Q: What is the target?

A: It is a DUF2505 domain-containing protein from Gammaproteobacteria, possibly just one domain of it. The binder is a helical minibinder of 90 residues.

Q: The target sequence is MKIKVLHQYAQAVETVFGLFHDPAFMKAKYAGIGARNIEVLECAGSEGRYTVKVKREVPADVPSLLKKFLSPWNTLVQSETWEGKAGGPYRCKLSIEIAAVPVSIGGIMELRSEGAGCVNDVQLEIKCGIPLIGGKLADFVGGDAGKATQAEYEFIRAHLAGA

The starting binder is GEEEEVDEEEEEREIERLLLEVFDEMREKYKDDPEAVESLRVIYDILHDFLENGDISGFRALPHTERRAELRRSFADLLPFAMAARRARQ

The two are predicted to dock like this:
């Protein structure tokens, strides 16, 4: 399953990139969209390369078929590697590992200037190689990933508007 | 018609028998590991529900001789995750 979205922001690319690499904001953002037990494991960067690694627990609205396999709370570890110079674009490779779930999420992001603001071009791919049920698992995880991606965007935009 | 309806019900019974046979095979293989046996029961329940209520058109398209191998792969690939999920809930 694939997710492709453009997240537009009124603020300059450097302002938004700064939030993406602010540990306090990351914790506030993930808490604001319903995660718990948020741990920023890595958040470092210099000379045009930046790494982020965040562990968190997220709730899932699990269909009955999957309740025996999936927990109501699932542990996610998200890893991001960003490259770019001041003014952008900033390009990211990301992966999300879900504990005890045979589904992987991988993707890319490109945060670039657009007029006076910026846009984050997000592309995710959800994969499961398990026979029989793998497609259904990927579709379910992908639906939740799409909702979380939208909620994250709305949180960031609201934060920026209130600042 | 009526012949197609009977064939579908018989095929469903054959699939259920095959699932049970593979489940028994897996339980024998892991009989000395109680955690694995318990996880295999969870996997059986998931696969049974999916085969009964899910879109199994791809599985039905397999040659009959390949259906058993597909079920074996399903158990084998799910077992580590089911065991890990069980430990995470403890």
């Amino acid at each position: 399953m694939k997710i492709k979205v453009l997240h537009q922001y009124a603020q300059a690319v450097e302002t938004v990139f700064g939030l993406f690499h602010d540990p306090a904001f990351m914790k506030a953002k993930y808490a604001g969209i319903g995660a718990r037990n948020i741990e920023v494991l890595e958040c470092a960067g210099s000379e045009g390369r930046y790494t982020v690694k965040v562990k968190r627990e997220v709730p899932a609205d699990v269909p009955s078929l999957l309740k025996k396999f999936l927990s109501p709370w699932n542990t996610l570890v998200q890893s991001e590697t960003w490259e770019g110079k001041a003014g952008g674009p900033y390009r990211c490779k990301l992966s999300i590992e879900i504990a005890a779930v045979p589904v992987s999420i991988g993707g890319i992001m490109e945060l670039r200037s657009e007029g006076a603001g910026c846009v984050n071009d997000v592309q995710l791919e959800i994969k499961c190689g398990i026979p029989l049920i793998g497609g259904k698992l990927a579709d379910f995880v992908g639906g939740d990933a799409g909702k979380a991606t939208q909620a994250e965007y709305e949180f960031i935009r609201a934060h920026l508007a209130g600042a | 018609g009526e012949e197609e309806e009977v064939d579908e019900e018989e095929e469903e019974r054959e699939i259920e028998r095959l699932l049970l046979e593979v489940f028994d095979e897996m339980r024998e293989k892991y009989k000395d590991d109680p955690e694995a046996v318990e996880s295999l029961r969870v996997i059986y329940d998931i696969l049974h529900d999916f085969l009964e209520n899910g879109d199994i058109s791809g599985f039905r398209a397999l040659p009959h001789t390949e259906r058993r191998a597909e079920l074996r792969r399903s158990f084998a690939d799910l077992l580590p995750f089911a065991m890990a999920a069980r430990r995470a809930r403890q």

Where do they meet?

A: The site combines target residues L65, K67 to S71 and N74 with the A99 to P102 loop and the stretch from G129 to K136. It is largely hydrophobic, with lysines among the nonpolar groups. Binder helices 2 and 4 supply most of the contacts. All structures and binding effects here are predictions, with no binder made or tested.

Q: How does E12K+E70I+A88L fare?

A: It ranks better and becomes the parent sequence. On helix 4, E70 lies against target P131 and L132, while I70 keeps only L132, a nonpolar partner that plausibly suits it. L88 grazes target A99 and A100, and position 12 has no steady contact either way. Binder F50 loses target L65, and binder D77 loses target P131. This mutant alone cannot apportion the credit.

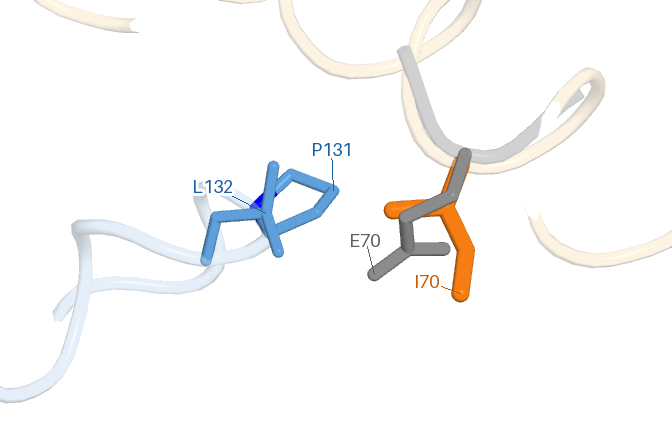
E70I beside target P131 and L132, with the old side chain gray, the new one orange and target residues blue. Throughout, dashed lines are the polar contacts of just the one model drawn; a bond that most other predictions lack is treated as absent in the text.

Q: What about D45E+F59W+L71W?

A: Predicted affinity falls sharply. On helix 2, E45 keeps the salt bridge that D45 makes to target K68. On helix 3, W59 still rests against target L132, while W71 on helix 4 loses the leucine's faint contact with it. Two tryptophans may be too bulky here, but the contacts do little to explain such a drop.

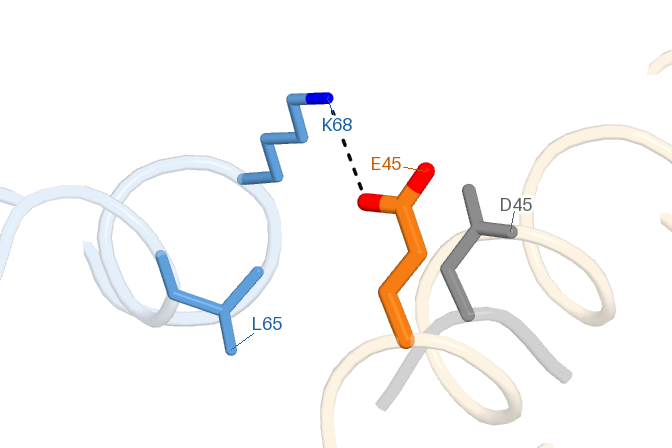
D45E with target L65 and K68.

Q: And the reversion I70E?

A: It is inferior by the score. Glutamate touches both target P131 and L132, whereas isoleucine touches only L132, so more contact is not necessarily better. A charged group probably sits poorly on this nonpolar loop. The parent sequence keeps I70.

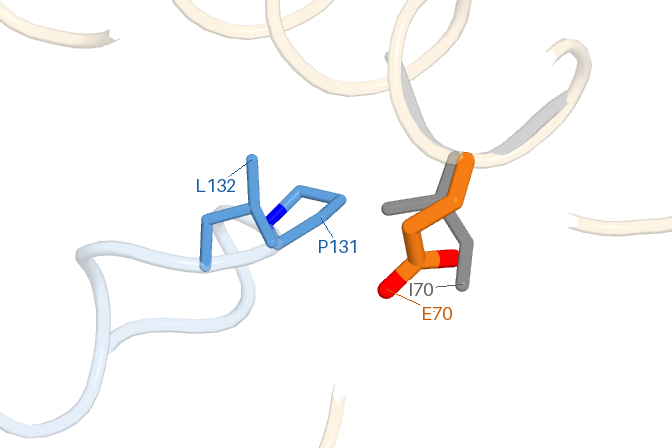
I70E beside target P131 and L132.

Q: What does A84L+A85P do?

A: The pair is predicted to be harmful. L84 meets target A100 just as alanine does, and P85 gives up light contacts with target F69 and A100. Binder R89 gains target S71, but the salt bridge from binder D45 to target K68 disappears. Proline lacks a backbone hydrogen-bond donor and may distort helix 4, though its effect is not isolated.

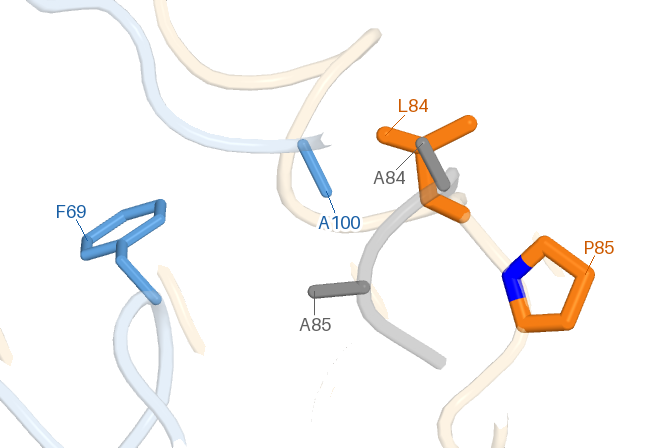
A84L and A85P with target F69 and A100.

Q: How about V42K+F59L+L71M?

A: This mutant ranks far worse, and its position on the target is too uncertain to assign contacts. In the parent sequence, V42 on helix 2 lies against target K68, while F59 and, marginally, L71 touch target L132. Placing lysine beside lysine could cause repulsion, and losing the ring at 59 could loosen the packing, but both are inferences.

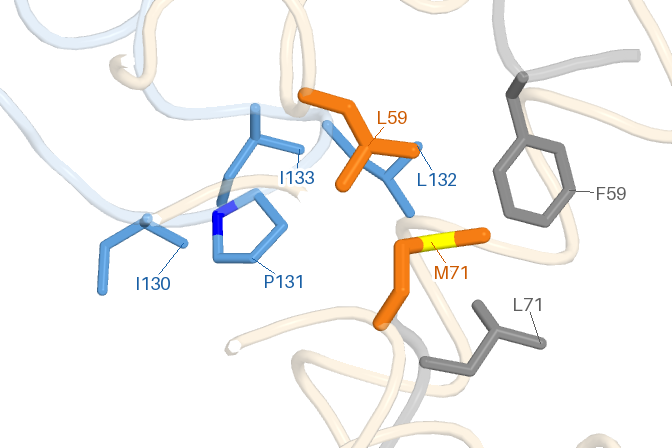
F59L and L71M, laid onto the earlier design's pose, with target I130 to I133.

Q: What happens with F50V+F81Y?

A: Predicted affinity falls. V50 on helix 2 retains target L132 and I133, and Y81 on helix 4 retains target F69 and A100 to P102. Binder L47 and L51 now also pack against target L132, and binder I70 reaches target P131. One mutation shrinks a side chain and the other adds a hydroxyl, and this mutant cannot separate their effects.

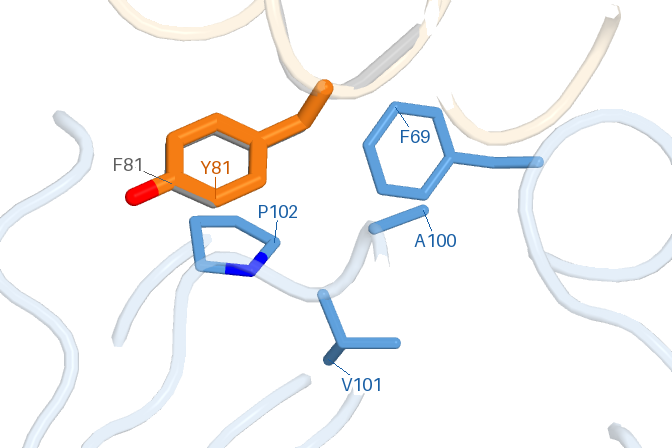
F81Y with target F69, A100, V101 and P102.

Q: And D49M+R89V?

A: It ranks worse. M49 on helix 2 contacts target L65, as the aspartate does. Near the end of helix 4, R89 hydrogen-bonds to the backbone of target K67 and L70, whereas valine merely brushes target S71. Binder I46 also loses target I133. The missing hydrogen bonds are a plausible cause, since valine's side chain cannot donate any.

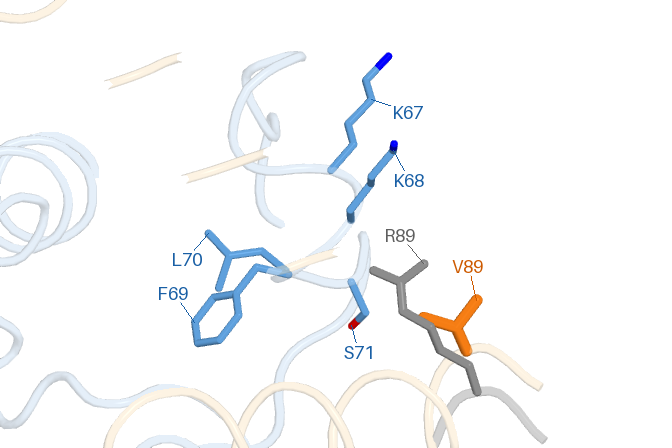
R89V with target K67 to S71.

Q: What does F50V do alone?

A: It is predicted to be harmful. Valine keeps target L132 and I133, binder L47 and L51 close in on target L132, and binder S74 gains a hydrogen bond to the backbone of target P131. These additions apparently do not replace the broad phenyl ring, which may fill the hydrophobic space better.

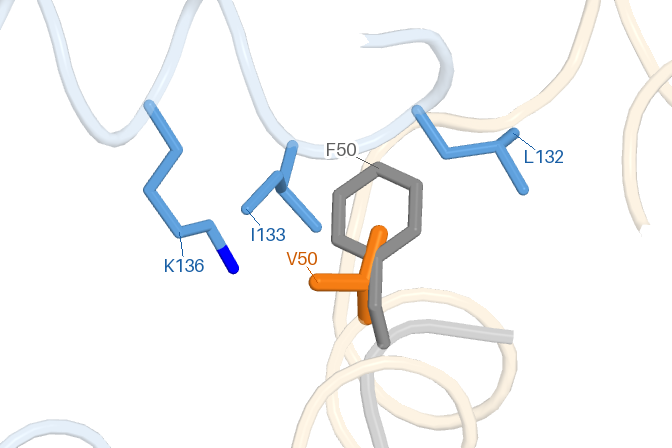
F50V with target L132, I133 and K136.

Q: How does F50Y+L71V+A82W compare?

A: It is inferior to the parent sequence by the score. Y50 keeps its packing and adds a hydrogen bond to the backbone of target L132. Position 71 still only skims that leucine, while binder L51 now packs against it. On helix 4, W82 adds target K68 to alanine's contact with target F69, but binder L78 and F81 both lose F69. The tryptophan may be crowding out its neighbours.

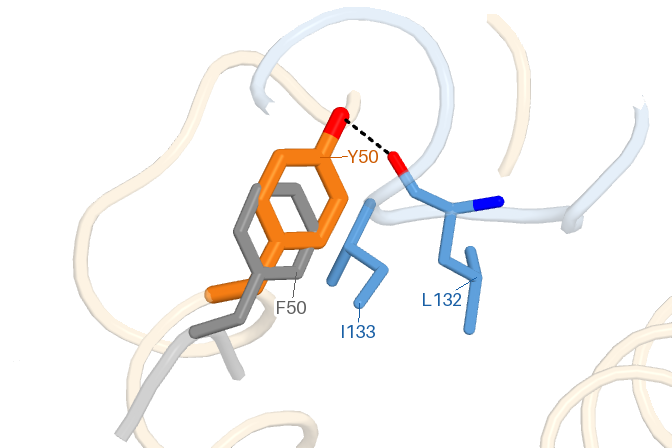
F50Y with target L132 and I133.

Q: What about D45E+G54E?

A: Predicted affinity rises, and both mutations enter the parent sequence. E45 preserves the salt bridge to target K68. G54, in the loop after helix 2, has no steady contact, but E54 lies along target K136 and forms a salt bridge with it. That new charge pair is the likelier explanation, although neither mutation appears alone.

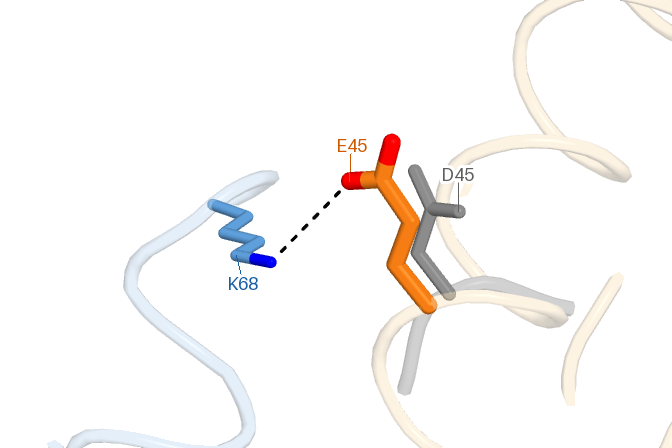
D45E with target K68.

Q: And L71A+F81N+A85F?

A: This one ranks worse. A71 loses the slight contact with target L132, which binder L51 now meets more fully. N81 touches target F69, A100 and P102 but loses V101. F85 spreads across target K68 to S71, where alanine only grazes target F69 and A100. Putting a small polar amide on the nonpolar loop may cost more than the new ring returns.

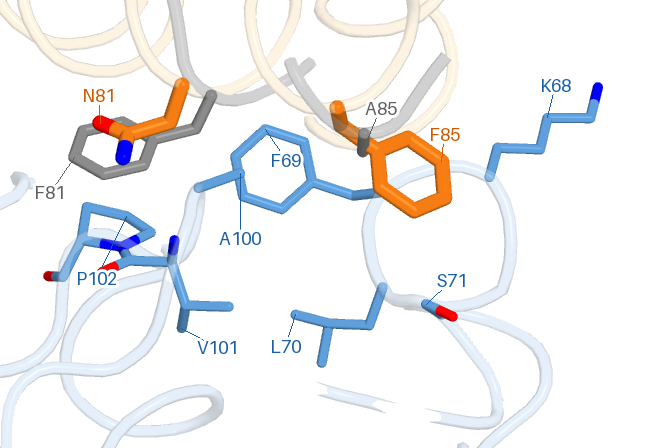
F81N and A85F with target K68 to S71 and A100 to P102.

Q: What comes of L51V+R86K+R89Q?

A: The combination is predicted to be harmless, without a clear gain, so it is not kept. Position 51 stays at the fringe of target L132, and 86 has no steady contact. R89, which only brushes target K67 to S71 in this parent sequence, gives way to a glutamine that hydrogen-bonds to the backbone of target F69. Binder I70 loses target L132, and binder D77 loses target I130. Arginine thus seems replaceable at 89, perhaps by another hydrogen-bond donor.

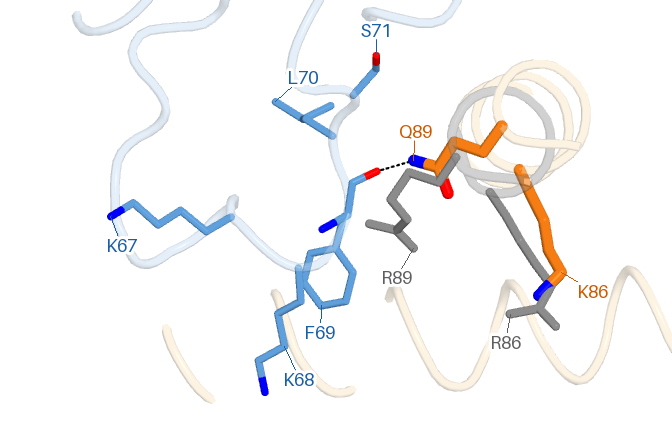
R89Q and R86K with target K67 to S71.

Q: How does A85Q fare?

A: It is superior by the score and joins the parent sequence. Where alanine hardly reaches target F69 and A100, glutamine packs against both and against target L70. It also hydrogen-bonds to the backbone of target S71 and A100. Its length and amide group appear to let it bridge two target loops.

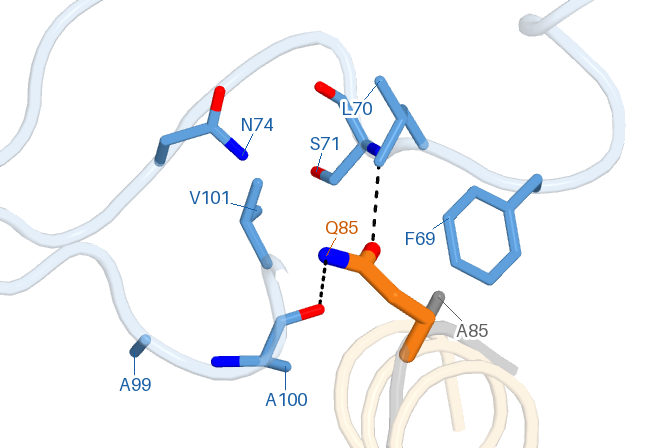
A85Q with target F69, L70, S71, N74 and A99 to V101.

Q: What about L78M?

A: Predicted affinity is essentially unchanged, and leucine stays. Both side chains reach from helix 4 to target F69, I130 and I133, suggesting that this pocket accepts either nonpolar shape.

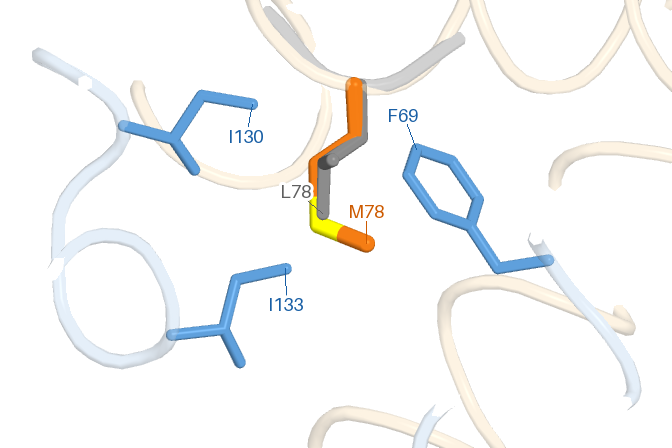
L78M with target F69, I130 and I133.

Q: And G1N+L78M+F81Y?

A: It ranks about level with the parent sequence and is not adopted. Position 1 has no steady target contact before or after, and M78 keeps leucine's partners. Y81 covers target F69 and A100 to P102 as phenylalanine does. The extra hydroxyl seems tolerated, which fits F50V being the main liability in the earlier pair.

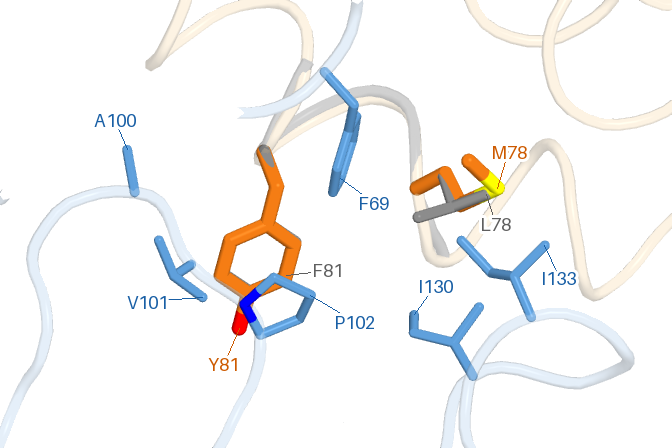
F81Y and L78M with target F69, A100 to P102, I130 and I133.

Q: What does D77Q do?

A: It is predicted to be harmless but no real help, so aspartate remains. Either residue lies against target I130 from helix 4, and the negative charge appears unimportant.

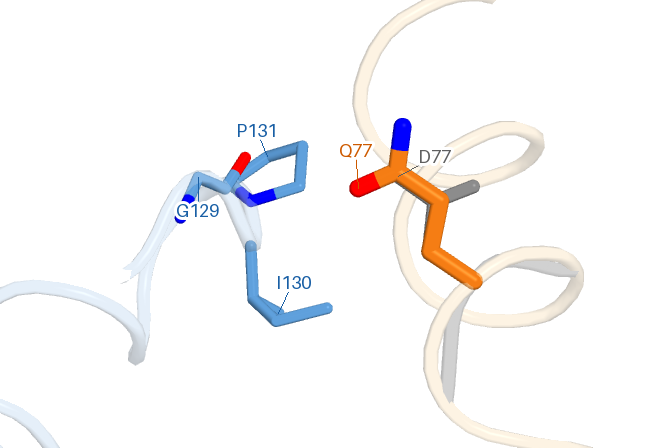
D77Q with target G129, I130 and P131.

Q: Which design is best overall?

A: The one carrying E12K+D45E+G54E+E70I+A85Q+A88L ranks far better than the start and has a confidently predicted interface. Its sequence is GEEEEVDEEEEKREIERLLLEVFDEMREKYKDDPEAVESLRVIYEILHDFLENEDISGFRALPHTERRAILRRSFADLLPFAMAQRRLRQ

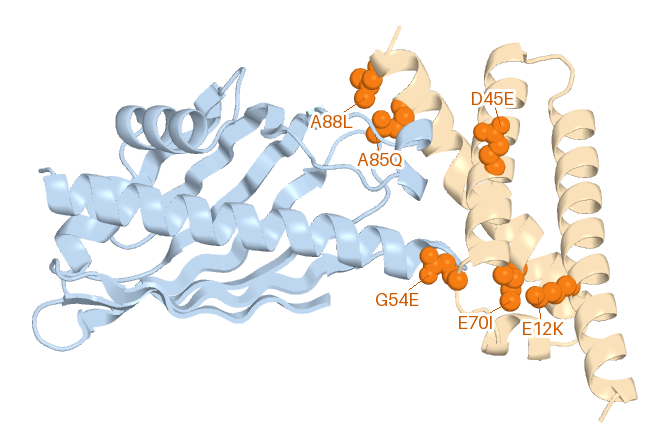
The final complex, with the target pale blue, the binder pale orange and side chains that differ from the start as orange spheres.

Q: What does this target want from a binder?

A: The predictions favor a hydrophobic centre. Binder F50, F59 and I70 gather around target L132, while binder I46 and leucine or methionine at 78 cover target F69 and I133. An aromatic ring at binder 81 suits target A100 to P102. Around this centre, they favor acidic residues at binder 45 and 54 facing target K68 and K136, glutamine at 85 to reach the target backbone, and probably a hydrogen-bond donor at 89.

They disfavor valine at binder 50 and glutamate at 70. Less certainly, since the evidence comes from combined mutations, they argue against lysine at 42, replacing F59, tryptophan at 71 or 82, asparagine at 81 and proline at 85.